Predicted changes at a VH/VL interface with a putative RNA-directed DNA polymerase from a 50 kb inversion clade

The target is a putative RNA-directed DNA polymerase from a 50 kb inversion clade: MSKFDIEKFDGKISFSIWRVQMRVVLIQSRLKKVLDGKSKKPTSMTDDQWDELDEKTLSSIQLCLSNEVLLEVANKETVAALWLKLETLYMT
The starting VH and VL, each numbered sequentially along its own chain: VH: QVQLQQSGAELMKPGASVKISCKSTGYSIKNYNTEWIKQRPGHGLEWIGEIFLLFGIFNYNEKFKGKATFTADTSSNTAYMQLSSLTFEDSAVYYCARSEILNDVLTIDYWGQGTSVTVSS VL: DIVMTQSPSSLSASLGGRVTITCKASQDVDDELGWYQHRPGKGPRLLIHYTSTLQPGIPSRFSGGGSGRDYSFNISNLEPEDIATYYCLQSYDGYTFGGGTKLEIK
Every structure, contact and binding outcome described here is computed, and none has been measured in an experiment.

The first mutant joins VH D104Y + VL Q27Y. Its effect on predicted binding is negative, so the starting design stays the current lead. VH D104, in CDR-H3, forms a salt bridge with target R23; Y104 has no charge to offer and comes only loosely near target I27. VL Q27, in CDR-L1, packs against target P42 and T43 and hydrogen-bonds to T43, including its backbone. Y27 keeps just one hydrogen bond to T43. Losing the charge pair probably hurts, but the two replacements cannot be separated.

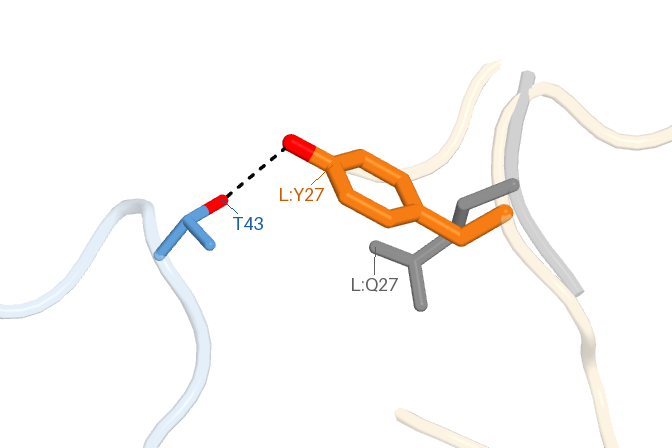
Close-up of VL Q27Y with target T43, the old binder laid onto the new pose; the old side chain is gray, the new one orange and the target residue blue. These views use one predicted model apiece and draw its polar contacts as dashes; the discussion ignores those that don't recur across predictions.

VH F52L + VH I101V trims two nonpolar side chains. Predicted binding strength seems level with the current lead, which is kept unchanged. In CDR-H2, F52 packs on target Q28, whereas L52 packs on the neighboring S29. In CDR-H3, I101 lies against target V24, I27 and Q28, and V101 keeps the last two. Both positions stay nonpolar, which may be why the smaller side chains are tolerated together.

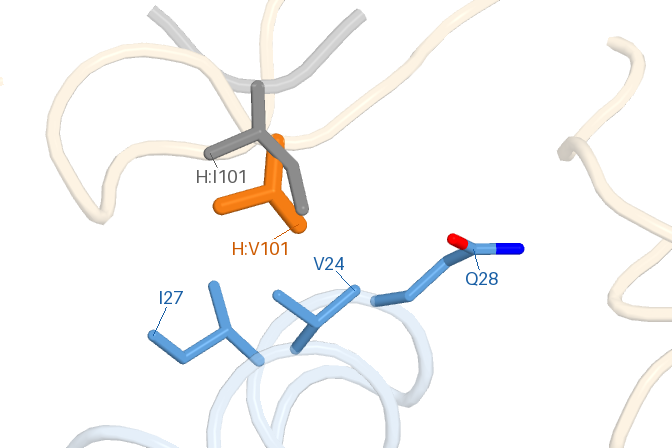
Close-up of VH I101V with target V24, I27 and Q28.

VH D104Y + VH L106Q changes two CDR-H3 residues. The mutant is predicted to engage the target much less tightly than the current lead does, and neither replacement is carried forward. Before the change, D104 pairs with target R23 while L106 packs on target I27, Q28 and R30. The model does not place the new side chains reliably, so their contacts cannot be read. A plausible reason is that the mutant gives up a negative charge facing R23 and a nonpolar side chain at once.

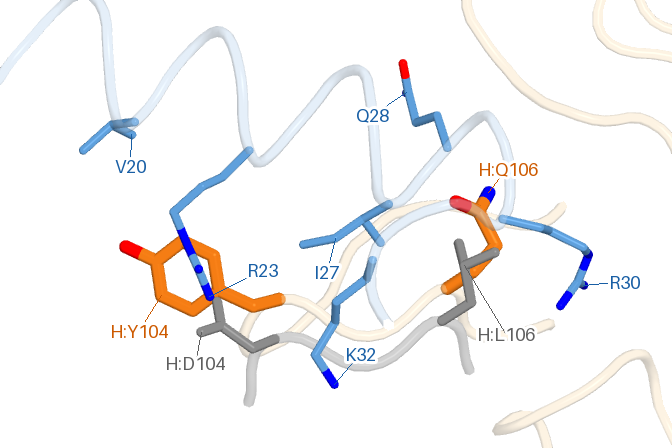
Close-up of VH D104Y and L106Q with target V20, R23, I27, Q28, R30 and K32.

VH F55Y + VL G94L alters one residue in CDR-H2 and one in CDR-L3. After these replacements, the predicted affinity for the target is higher, and both enter the current lead. F55 packs on target F4, D5 and V25. Y55 keeps an aromatic ring against F4 and V25, reaches K3, and adds a side-chain hydrogen bond to the backbone of D5. G94 has no side chain and only grazes target R30, while L94 packs on it. The added contacts on both chains probably help, but their shares are unknown.

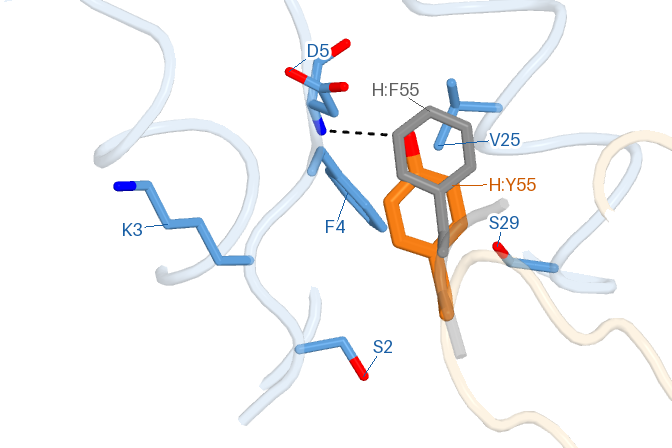
Close-up of VH F55Y with target S2, K3, F4, D5, V25 and S29.

VH N59Y + VH I101K pairs a CDR-H2 replacement with one in CDR-H3. The effect on predicted binding is negative, and the current lead is unchanged. N59 sits loosely by target R30; Y59 packs on R30 and hydrogen-bonds to the backbone of target S29. Even so, these new contacts do not rescue the mutant. K101 still packs on V24 and I27 but loses Q28, and a charged side chain is probably a poor match for those two nonpolar residues.

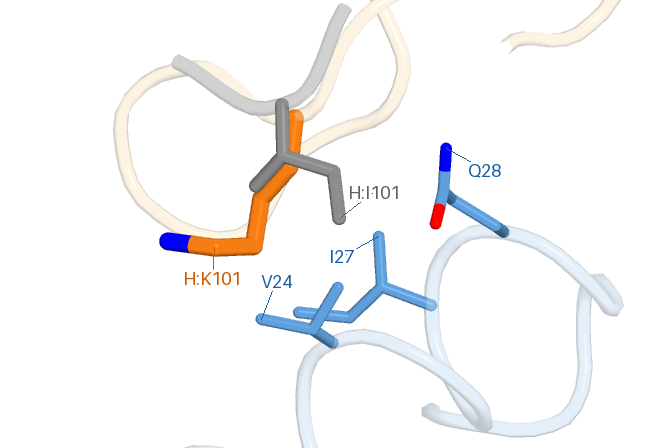
Close-up of VH I101K with target V24, I27 and Q28.

VH I101V + VL Y92F touches both CDR3 loops. Predicted binding strength seems higher than for the current lead, so both replacements are carried forward. V101 still packs on target V24 and I27, though no longer on Q28. In CDR-L3, Y92 packs on target K33, hydrogen-bonds to it through its own backbone, and uses its side chain to hydrogen-bond to the backbone of K40. F92 gives up all of these and packs on K40 and P42 instead. The less polar ring may suit P42 better, although V101 could also contribute.

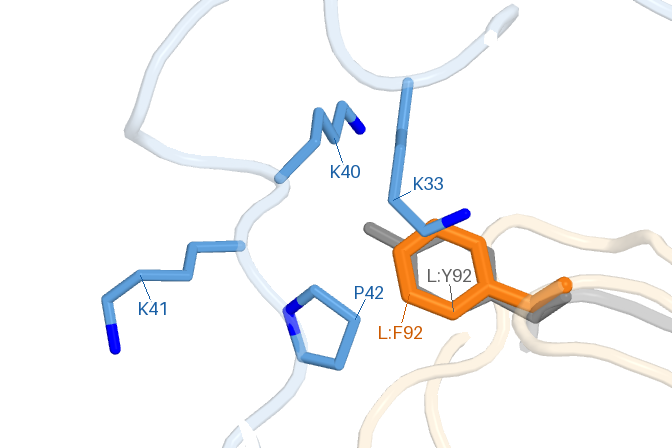
Close-up of VL Y92F with target K33, K40, K41 and P42.

VH F52L + VL T53I returns to CDR-H2 and adds a change in CDR-L2. The mutant is predicted to engage the target about as tightly as the current lead does, and neither replacement is kept. L52 packs on target Q28 just as F52 does. VL position 53 has no steady contact with the target before or after. VH Y55 loses its contacts with K3 and the backbone of D5, yet the prediction barely moves. Position 52 seems to need nonpolar bulk here more than an aromatic ring.

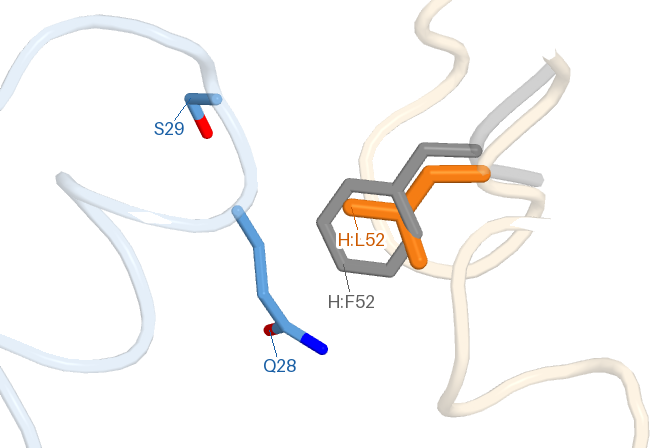
Close-up of VH F52L with target Q28 and S29.

VH E50D + VH V101G + VH V105Q + VL L94A makes four changes. After them, the predicted affinity is much lower, and the current lead stands. In CDR-H2, D50 keeps the salt bridge that E50 forms with target R30, so loss of that pair cannot be the explanation. G101 has no side chain to pack on V24 and I27, and A94 no longer packs on R30. VH position 105 is only loosely in contact either way. The loss of nonpolar surface at 101 and 94 is a likely contributor, but no single replacement can be blamed.

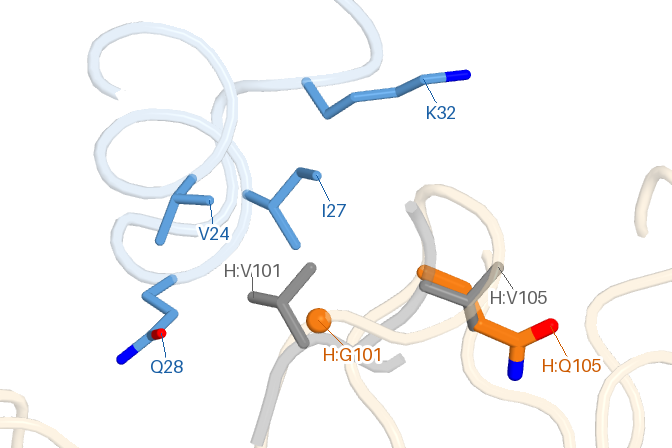
Close-up of VH V101G and V105Q with target V24, I27, Q28 and K32.

VL S91Q + VL L94N places two polar amides in CDR-L3. The effect on predicted binding is negative, and neither is carried forward. In the current lead, S91 and L94 each hydrogen-bond to target R30 through their backbones, and L94 also packs on it. Q91 and N94 merely come near R30. VL D93 gains a backbone hydrogen bond to R30 and a salt bridge with K33, but the loosened hold at 91 and 94 probably outweighs these gains.

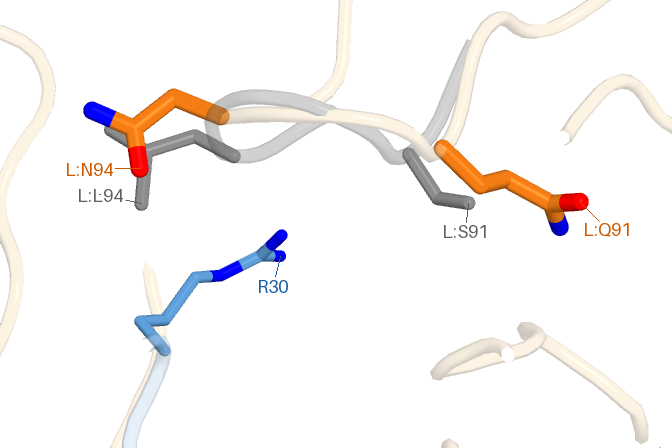
Close-up of VL L94N and S91Q with target R30.

VH Y55E + VH V101T + VL Q27G + VL Y95L spreads four changes over both chains. Predicted binding strength seems lower than for the current lead, which remains in place. E55 still packs on target F4 and V25 but loses K3, D5 and the hydrogen bond to the D5 backbone. T101 keeps I27 and loses V24, G27 loses its hydrogen bonds to T43, and L95 no longer packs on R30. One likely problem is the negative charge of E55 near target D5, but the other losses may matter as much.

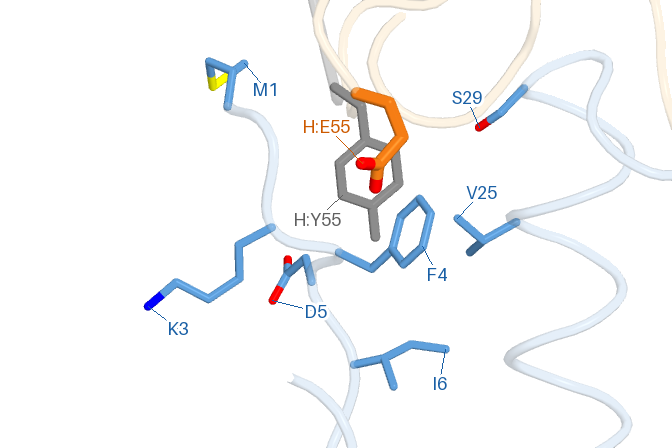
Close-up of VH Y55E with target M1, K3, F4, D5, I6, V25 and S29.

VH L53P + VH L54K + VH D109A + VL D31N changes residues in CDR-H2, CDR-H3 and CDR-L1 that have no steady contact with the target. The mutant is predicted to engage the target more tightly than the current lead does, and all four replacements are carried forward. Only K54 comes near the target, loosely beside D5; the other three still make no steady contact. Opposite charges at K54 and D5 could help a little, but the contacts do not really explain the gain.

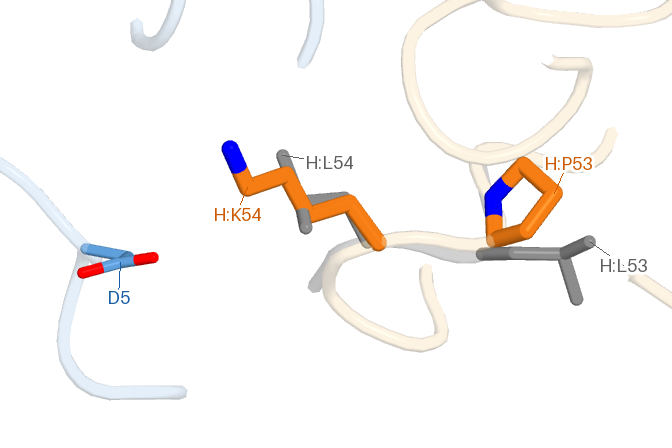
Close-up of VH L54K and L53P with target D5.

VH F52H + VL F92Y puts a polar ring in CDR-H2 and restores the original tyrosine in CDR-L3. After these replacements, the predicted affinity is lower, and the current lead keeps both phenylalanines. H52 still packs on target Q28 and adds a hydrogen bond to it. Y92 regains its contacts with K33 and the K40 backbone but gives up packing on K40 and P42. This agrees with the earlier preference for F92, although H52 may share the blame.

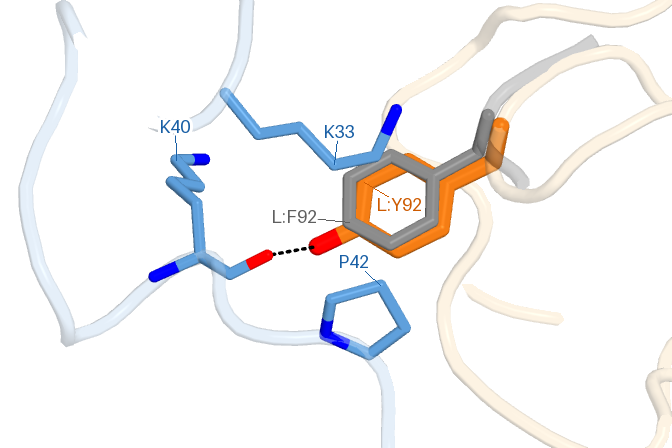
Close-up of VL F92Y with target K33, K40 and P42.

VH F52Y + VH Y55M swaps two neighbors in CDR-H2. The effect on predicted binding is neutral, and the current lead does not change. Y52 packs on target Q28 and S29 and hydrogen-bonds to Q28. M55 loses the hydrogen bond to the D5 backbone but still packs on K3, F4 and V25. Methionine is large and nonpolar, which may be enough at position 55, unless Y52 is masking a loss.

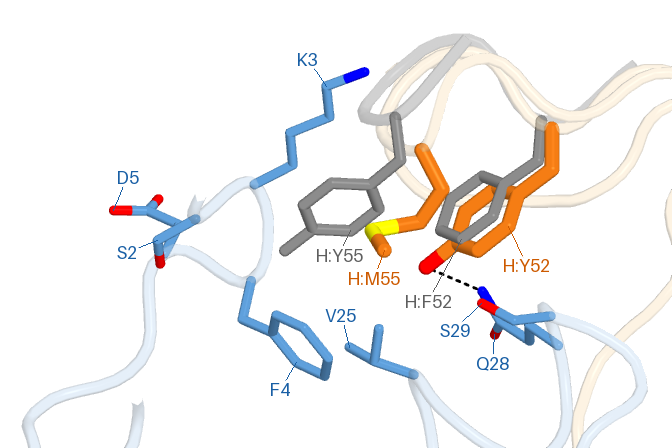
Close-up of VH Y55M and F52Y with target S2, K3, F4, D5, V25, Q28 and S29.

VH E50M + VH V101F + VH L106F + VL S91H alters the center of the interface at four points. Predicted binding strength seems much lower than for the current lead, and none of the four is kept. Before the change, E50 pairs with target R30, V101 packs on V24 and I27, L106 packs on Q28 and R30, and S91 lies loosely by R30. The new side chains are not placed reliably. Removing the negative charge that faces R30 is a probable cost, and the bulkier rings may add to it.

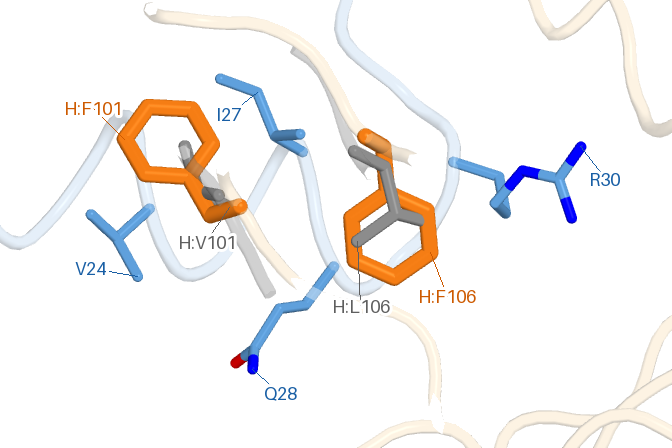
Close-up of VH L106F and V101F with target V24, I27, Q28 and R30.

VH E50K + VL L94Q reverses a charge in CDR-H2 and puts a polar side chain in CDR-L3. The mutant is predicted to engage the target much less tightly than the current lead does, and both replacements are dropped. K50 loses the salt bridge with target R30 and hydrogen-bonds to the backbone of Q28 instead. Q94 keeps its backbone hydrogen bond to R30 but not the packing. Placing K50 near the like-charged R30 is the more obvious problem, though Q94 is not cleared.

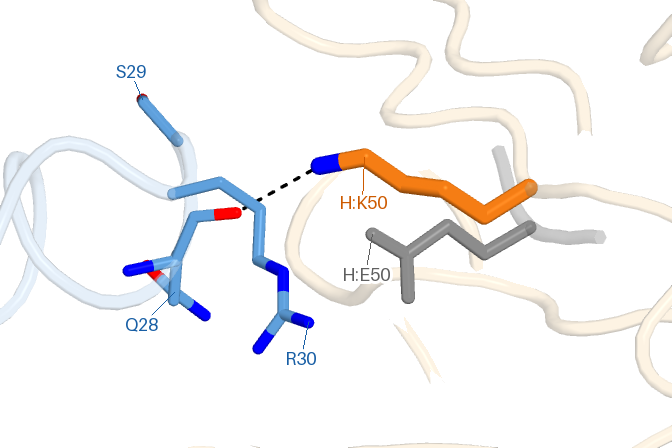
Close-up of VH E50K with target Q28, S29 and R30.

VH Y32N + VH N33V + VL D30F + VL L94T covers CDR-H1, CDR-L1 and CDR-L3. After these four replacements, the predicted affinity is about the same, and the current lead stays as it is. N32 remains loosely near target Q28, as Y32 was. V33 packs on Q28 in place of N33's hydrogen bond to its backbone. F30 trades a salt bridge with K40 for packing on it, and also removes a negative charge close to target D36. T94 keeps the backbone hydrogen bond to R30 without the packing. These gains and losses may offset one another.

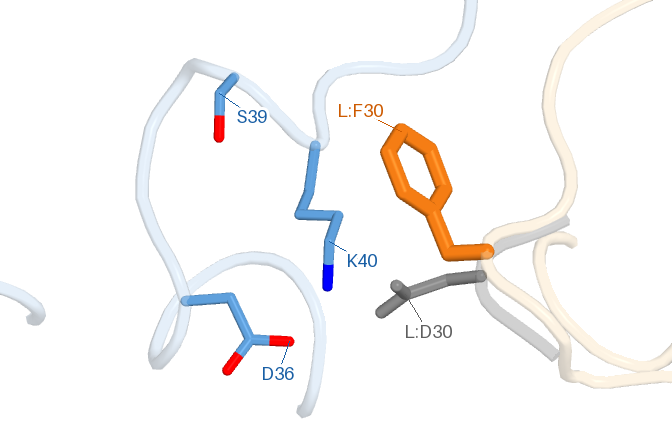
Close-up of VL D30F with target D36, S39 and K40.

The best design overall is therefore the one that took up VH L53P + L54K + D109A and VL D31N, on top of VH F55Y + I101V and VL G94L + Y92F. It is predicted to bind far better than the starting design.

Its VH and VL: VH: QVQLQQSGAELMKPGASVKISCKSTGYSIKNYNTEWIKQRPGHGLEWIGEIFPKYGIFNYNEKFKGKATFTADTSSNTAYMQLSSLTFEDSAVYYCARSEVLNDVLTIAYWGQGTSVTVSS VL: DIVMTQSPSSLSASLGGRVTITCKASQDVDNELGWYQHRPGKGPRLLIHYTSTLQPGIPSRFSGGGSGRDYSFNISNLEPEDIATYYCLQSFDLYTFGGGTKLEIK

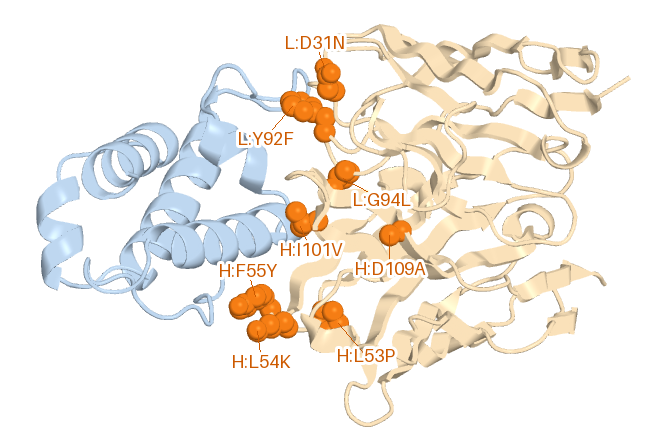
The whole final complex, with the target pale blue, the binder pale orange and the side chains that differ from the start shown as orange spheres.

The predictions favor a binder that meets this target with acidic side chains at a few fixed points and nonpolar ones between them. VH E50 faces target R30, and every mutant that replaces it falls far behind, even with aspartate, which keeps the salt bridge; glutamate is the safest choice. VH D104 faces target R23, and both mutants with tyrosine there do worse. VH L106 should stay leucine, since glutamine and phenylalanine both appear in mutants that fail badly.

VH position 101 needs a mid-sized aliphatic side chain against target V24 and I27. Valine and isoleucine serve, while lysine, threonine, glycine and phenylalanine all come with losses. VH position 55 wants a large side chain over target F4 and V25: tyrosine is in the best design, methionine holds level, and glutamate is best avoided near D5. VH position 52 is forgiving, with leucine and tyrosine both level.

On VL, phenylalanine at position 92 is favored over tyrosine in both directions tested, against target K40 and P42. VL Q27 is worth keeping for its hydrogen bonds to T43. At VL position 94, leucine is the best supported choice; threonine is tolerated in company, while alanine, asparagine and glutamine appear only in weaker mutants. VL position 30 can apparently lose its charge.

Nearly all of this comes from replacements made together, so each preference is a lead to test singly. The gain from the four residues with little or no target contact is also a reminder that contacts alone do not account for every prediction.